The target is the phosphate-specific transport system accessory protein PhoU from Halanaerobiales, possibly a single domain of it.

Target sequence: MRKSFEHQLEDLNQDLLKLGSMVEERIHKAITALKNKNDELAQQVVENDDEIDDYQMEIEQECINLTALQQPVAKDLRRINMVSKMATDLERIADLAQNIAEIALELSASDYVKPLVDLPKMGEIAQEMIHDALDAFVNSNADKAKEVAQRDSKINDLDEQILRELLTYMVEDPKTVQQSNDLIFVSRYLERIGDHVTNICEDIVYIITAERVSY

Starting minibinder sequence: MDKEEYLELLEKFLERLKEIVESDFDIEDFEALINEEFEEIKENPGDFLSVAKALEPRFSHLNTKDREDAEYIRRILRSLIKILEKKIEEERQ

Predicted complex (target, then binder):
Amino acid sequence: MRKSFEHQLEDLNQDLLKLGSMVEERIHKAITALKNKNDELAQQVVENDDEIDDYQMEIEQECINLTALQQPVAKDLRRINMVSKMATDLERIADLAQNIAEIALELSASDYVKPLVDLPKMGEIAQEMIHDALDAFVNSNADKAKEVAQRDSKINDLDEQILRELLTYMVEDPKTVQQSNDLIFVSRYLERIGDHVTNICEDIVYIITAERVSY
Amino acid sequence: MDKEEYLELLEKFLERLKEIVESDFDIEDFEALINEEFEEIKENPGDFLSVAKALEPRFSHLNTKDREDAEYIRRILRSLIKILEKKIEEERQ
Repeated sequence: MRKSFEHQLEDLNQDLLKLGSMVEERIHKAITALKNKNDELAQQVVENDDEIDDYQMEIEQECINLTALQQPVAKDLRRINMVSKMATDLERIADLAQNIAEIALELSASDYVKPLVDLPKMGEIAQEMIHDALDAFVNSNADKAKEVAQRDSKINDLDEQILRELLTYMVEDPKTVQQSNDLIFVSRYLERIGDHVTNICEDIVYIITAERVSY
Repeated sequence: MDKEEYLELLEKFLERLKEIVESDFDIEDFEALINEEFEEIKENPGDFLSVAKALEPRFSHLNTKDREDAEYIRRILRSLIKILEKKIEEERQ
């Protein structure tokens, strides 16, 4: 027996939440591996890339099937289209977390020029943003989605601070150049993760309000 | 090369880097600057030529026609310029 359209939309919402939870965990593992020099954890992130890709494609196929078979209109069409777009952004976030884990593997044998504090903090903010954005999605809370998008400025501020600090190390001590360069790119990957969450927040606001915003 | 000669060469390098950064950025102009135009700095590469060369391979993975990638490269190079300007000012005191 076929599920009702309303039940299928709820299943779609739950599938997106599950994808988001998988992506949050991947960021956490990548940053923990970097901070603690945990090769085994970093390797898990690198080796498990297919799981998120497969799930994102499954969600995309669900969106296509619902559109083709149910001919949704108005808010339901916006939701299905935006869920497909949000799933793409989540998969791109997972790719960026994998890039961080790859750098963690490259750096694990070396002592850091200083303890990593700001990079893990960026990672925590990104994870909280994903969690709270998807909570706003489920609860149709446009104000919450807007508030979450504004947190991206904190990631951008930390990225700017880290960039200046690491470039200063590179100029003053040539031995730090390779490690500092790698850490600059970890910071960029985290800044890109923040940008993707901001896009997700914009999509959530669009589902609810039919208005396009840029944060 | 004496210290004053080296600092004058660094200042010239930074002026060329500023010109490249503020124009329609072209990665080929940056690569020429660090690999060909200022070969004389090679004898003391640990200051900033070494930094610029370490950054170049990462830039080659970026698309400078993409606005976000170009602005990211410009942000890095502007920060590097400011750091080196301060270092040159300190050396001249």

All structures and binding outcomes here are computed predictions, with no experiment behind them.

The first mutant combines V51L and L55D, and binding to the target drops in the model. In the starting design, V51 on binder helix 3 rests against target M170 and V171, while binder L55 grazes target L167, M170 and N181. The mutant has no reliable docked structure. Placing a charge beside this largely nonpolar patch may be costly, though the larger side chain at 51 could also be responsible.

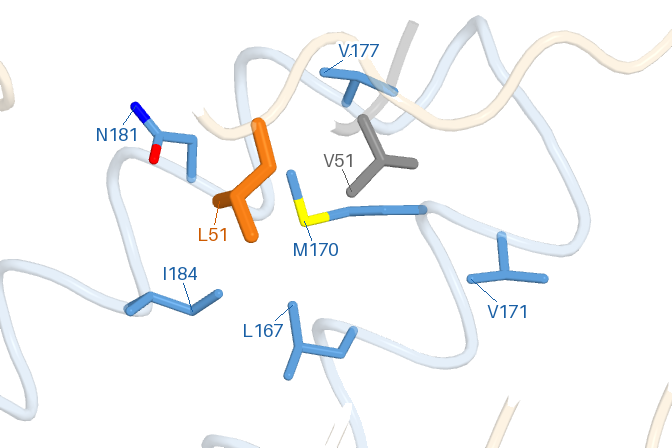
Binder substitution V51L near target L167, M170 and V171, with the old side chain gray, the new one orange and target residues blue. Only one of the repeated predictions is pictured each time, with dashes for its possible hydrogen bonds; the description keeps to bonds found in a majority of the models.

Next come D47I and Y72R. Judged against the current lead, still the starting design, this mutant's predicted hold on the target is looser. Binder D47, in a loop, originally brushes target V171, and Y72 on binder helix 4 lies against target R188. The new complex cannot be placed with confidence. Arginine at 72 would trade a flat ring for a positive charge beside another arginine, a plausible penalty that we cannot separate from the loop change.

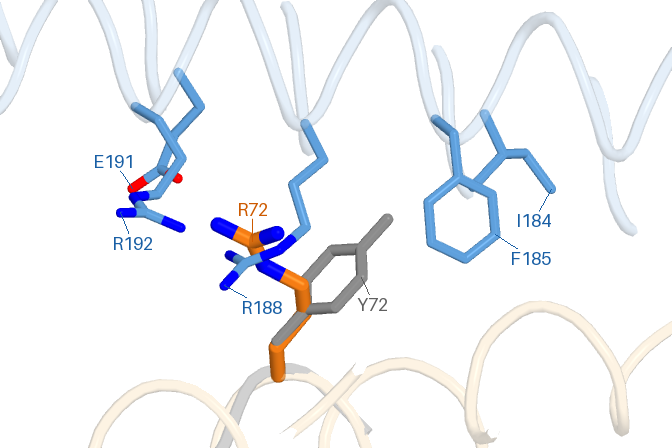
Y72R, laid onto the earlier design's pose, with target I184, F185, R188, E191 and R192.

Pairing Y72W with I83L does essentially nothing to predicted binding. The tryptophan keeps tyrosine's contact with target R188, extends to I184 and F185, and hydrogen bonds to D159. Binder F59 and L62 also reach target F185, and binder D69 gains a salt bridge to target R192. Farther along helix 4, however, I83 covers target L167, T168 and V171, whereas leucine keeps only L167. Gains and losses may cancel, and neither substitution is kept.

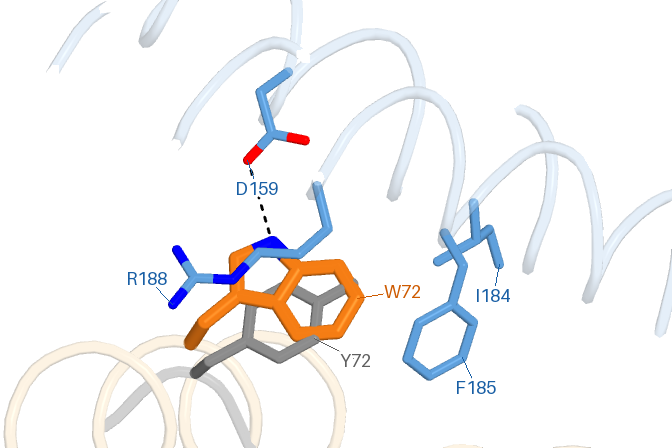
Y72W with target D159, I184, F185 and R188.

The I34L mutant probably binds about as well as the current lead, by prediction. Position 34 sits on binder helix 2, and neither isomer makes a lasting contact with the target. A conservative swap away from the interface has little to act on, and I34 stays.

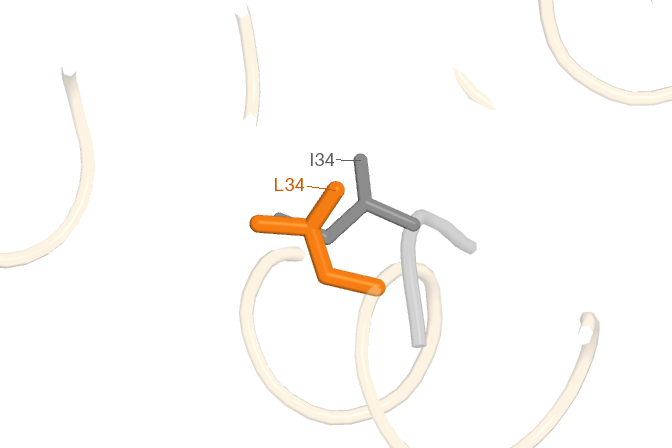
I34L, with no target residue near enough to be drawn.

Together, L55I and Y72I seem to diminish predicted affinity. Binder L55's light touch on target L167, M170 and N181 and binder Y72's contact with target R188 give way to a complex too uncertain to interpret. Both new residues are hydrophobic, so greasiness alone appears insufficient. Isoleucine branches close to the backbone and has no flat face, which could suit either site poorly.

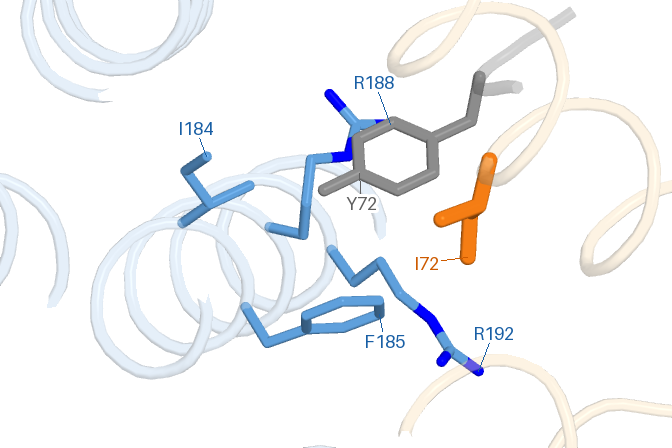
Y72I with target I184, F185, R188 and R192.

Applied to this binder, S79D with L84Y is predicted to be neutral for binding. Both lie on helix 4. Serine 79 skims target L163 and L167, and aspartate merely adds a light touch on R164, without a salt bridge. Tyrosine 84 reaches target V171, where leucine has no steady contact, and binder R75 settles against target L163. The added packing brings no net benefit, so the current lead stands.

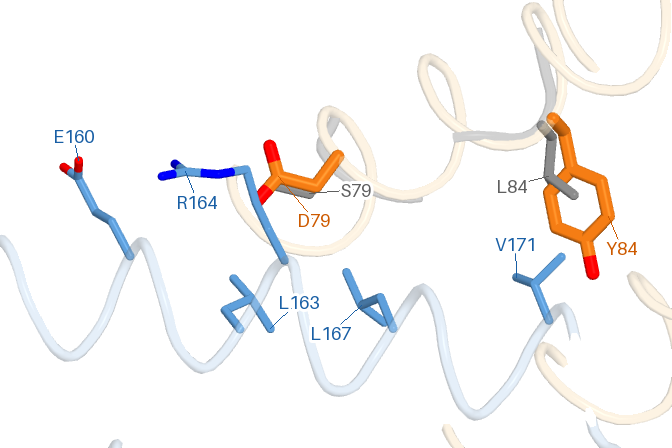
S79D and L84Y with target E160, L163, R164, L167 and V171.

With Y72F and K82E, modelled binding rises. Where tyrosine packs only against target R188, phenylalanine also engages I184 and F185, and binder L62 joins it on F185. Losing the hydroxyl may let the ring settle into this nonpolar patch. On the same helix, K82 has no steady partner, while glutamate comes just within reach of target R164, an opposite charge. Either substitution could supply the gain, and both enter the current lead.

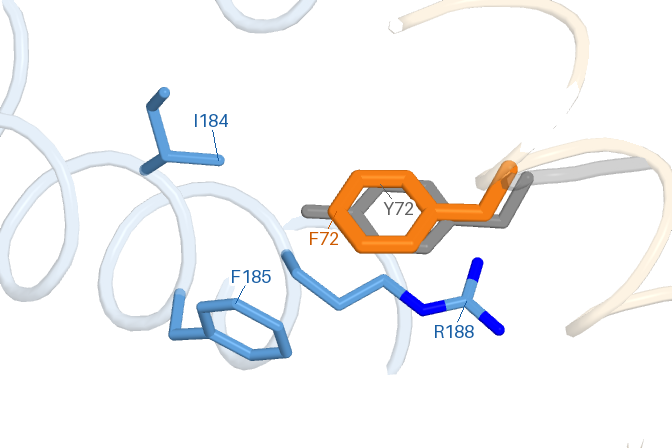
Y72F with target I184, F185 and R188.

Now take A54I with I76V: the expected hold on the target is firmer than the current lead's. On binder helix 3, position 54 keeps its backbone hydrogen bond to target N181, and the larger side chain adds packing against M170. On helix 4, valine covers target L163 and L167 just as isoleucine does. An unfavorable approach of binder E68 to target D195, both negative, also disappears. The added nonpolar contact is an appealing explanation, but it is not tested alone. Both substitutions carry forward.

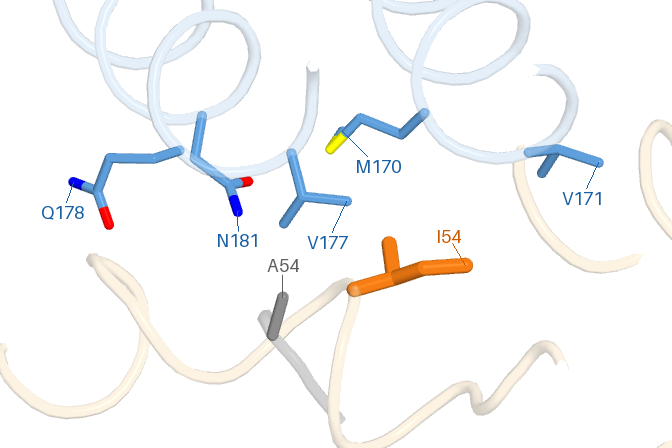
A54I with target M170, V171, V177, Q178 and N181.

What L49A plus I83N does to predicted binding is reduce it sharply. Binder loop residue L49 has no stable target contact at this stage, but binder I83 lies across target R164, L167, T168 and V171. No dependable pose emerges for the mutant. A polar amide is probably a poor replacement on that mostly nonpolar surface, although trimming L49 might also unsettle the loop.

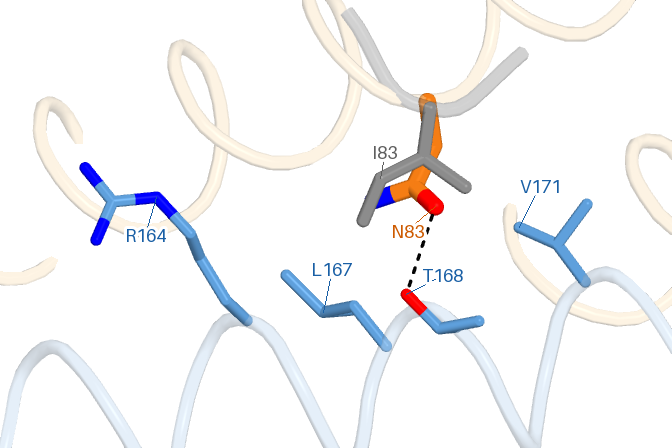
I83N with target R164, L167, T168 and V171.

The D47G mutant probably binds better, according to the model. Aspartate makes no consistent target contact in the current lead, and glycine only brushes target V171, E172 and P174. The main changes are nearby: binder L49 and S50 form backbone-to-backbone hydrogen bonds with target V171, and binder E56 gains a backbone hydrogen bond to target N181, though binder I83 loses V171. Glycine's flexibility, or its lack of a side chain, may let the loop approach more closely. This mutant becomes the current lead.

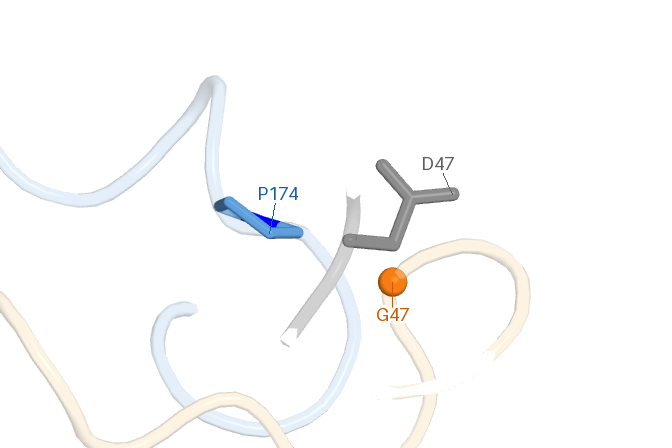
D47G with target P174.

L55F seems to diminish affinity in the prediction. Neither leucine nor phenylalanine at this helix 3 position holds a steady target contact, yet the backbone hydrogen bonds from binder L49 and S50 to target V171 vanish. The effect looks indirect, with the ring perhaps disturbing the packing that positions the loop. Since the aspartate and isoleucine mutants also fare worse, albeit with companion substitutions, leucine's particular shape may matter here.

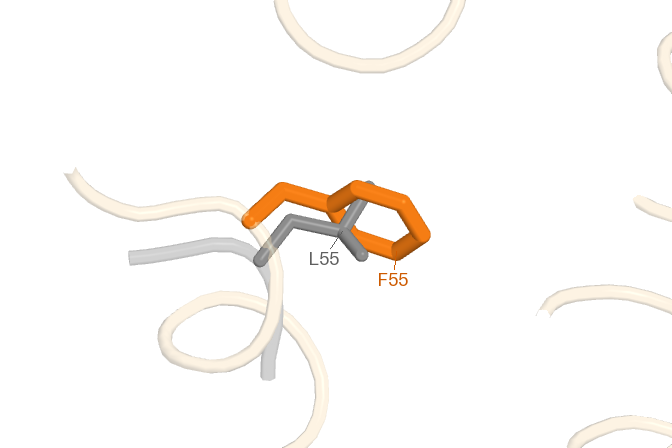
L55F, with no target residue within drawing range.

S79V is predicted to be beneficial for binding. Serine on binder helix 4 only grazes target L163 and L167, whereas valine packs against L167 and R164. A small nonpolar group plausibly fills this space as neither serine nor the earlier aspartate does. Elsewhere, binder L49 now meets target P174, and binder P57 meets target V177 and N181. Binder S50 gives up its hydrogen bond to target V171 and its packing on P174, and binder E56 loses its bond to target N181. V79 joins the current lead.

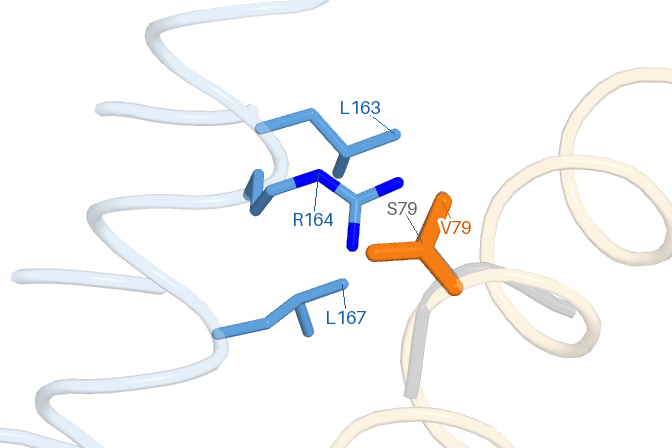
S79V with target L163, R164 and L167.

On trying K12R and K86E, we see modelled binding drop. Position 12 on binder helix 1 stays clear of the target in both forms. On helix 4, K86 has no steady partner and glutamate scarcely reaches target R164. Binder F72, R75 and I83 gain some packing, but binder L49, R58 and F59 lose their links to target P174, N181 and I184, respectively. The substituted residues' own contacts do not explain the decline.

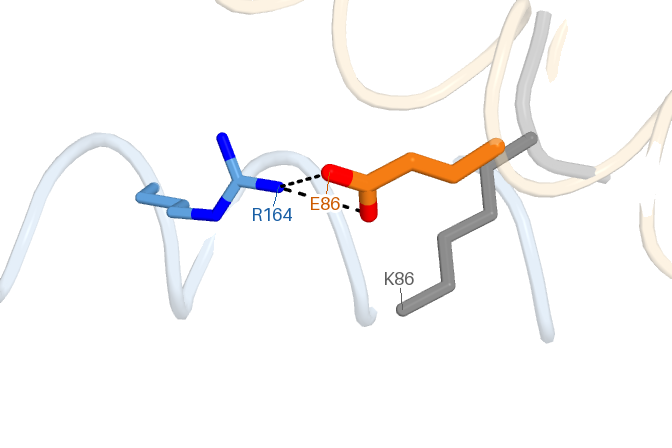
K86E with target R164.

For the E68G and L84A mutant, both changes on binder helix 4, the computed hold is far looser than the current lead's. E68 lightly touches target R188 and R192, and glycine retains only a trace of the R188 contact. L84, by now packed against target V171, loses that contact as alanine. The binder shifts: its V51 moves onto target M170 and V171, its L49 leaves P174, and its I54 trades M170 and the N181 hydrogen bond for V177. Lost packing and glycine's tendency to destabilize helices may both contribute.

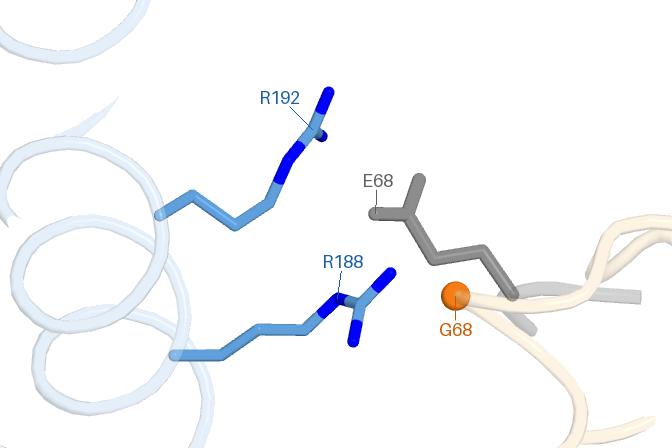
E68G with target R188 and R192.

Combining S50E with I83L reduces predicted binding greatly. Serine 50 in the binder loop has no steady contact, while glutamate presses against target P174, which binder L49 abandons. Leucine 83 retains target L167 and T168 but misses V171. Binder I54 exchanges its hydrogen bond to target N181 for packing, binder P57 loses target V177, and binder F72 gains target I184. I83L appears earlier in a neutral pair, so suspicion falls partly on S50E, but the surrounding sequence differs and neither is isolated.

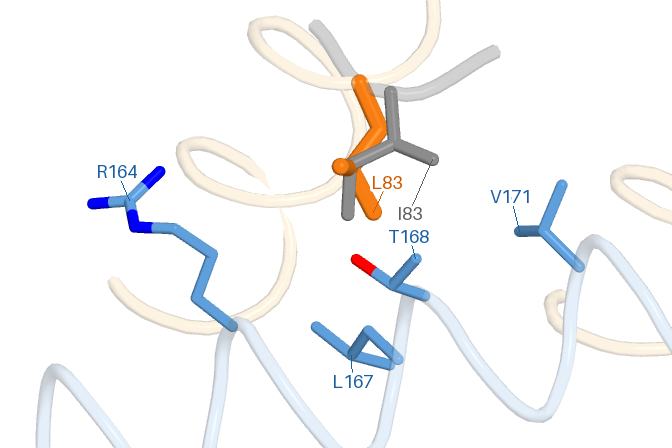
I83L with target R164, L167, T168 and V171.

The best design overall is the S79V mutant, carrying D47G, A54I, Y72F, I76V, S79V and K82E. It has a confidently modelled interface and is predicted to bind far better than the starting design.

Final sequence: MDKEEYLELLEKFLERLKEIVESDFDIEDFEALINEEFEEIKENPGGFLSVAKILEPRFSHLNTKDREDAEFIRRVLRVLIEILEKKIEEERQ

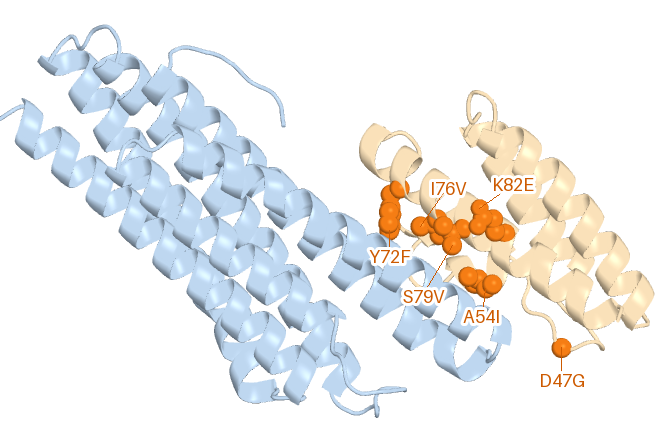
The whole final complex, with the target pale blue, the binder pale orange and side chains that differ from the start as orange spheres.

The predictions favor a binder that covers the target's helical face from L163 to V171 with aliphatic side chains. Binder V76, V79, L80 and I83 gather around target L167, while binder I54, I83 and L84 cover target V171, with I54 also on M170. Valine at 79 and glycine at 47 have the clearest support, since each improves predicted binding alone. Near target I184, F185 and R188, the models favor an aromatic ring at binder 72, with phenylalanine in the best design, joined by binder F59 and L62. Binder L49 and P57 extend the packing to target P174 and V177.

Complementary charges complete the modelled interface: binder R58 pairs with target E106 and D182, binder D69 with target R188, binder R75 with target D159, and binder E82 with target R164. Binder I54 and R58 also make backbone hydrogen bonds with target N181.

The predictions disfavor replacing binder L55, even though it makes little direct contact. With less certainty, because these changes come in pairs, they also argue against arginine or isoleucine at binder 72, a polar residue at 83, glutamate at 50 or 86, glycine at 68 and alanine at 49 or 84.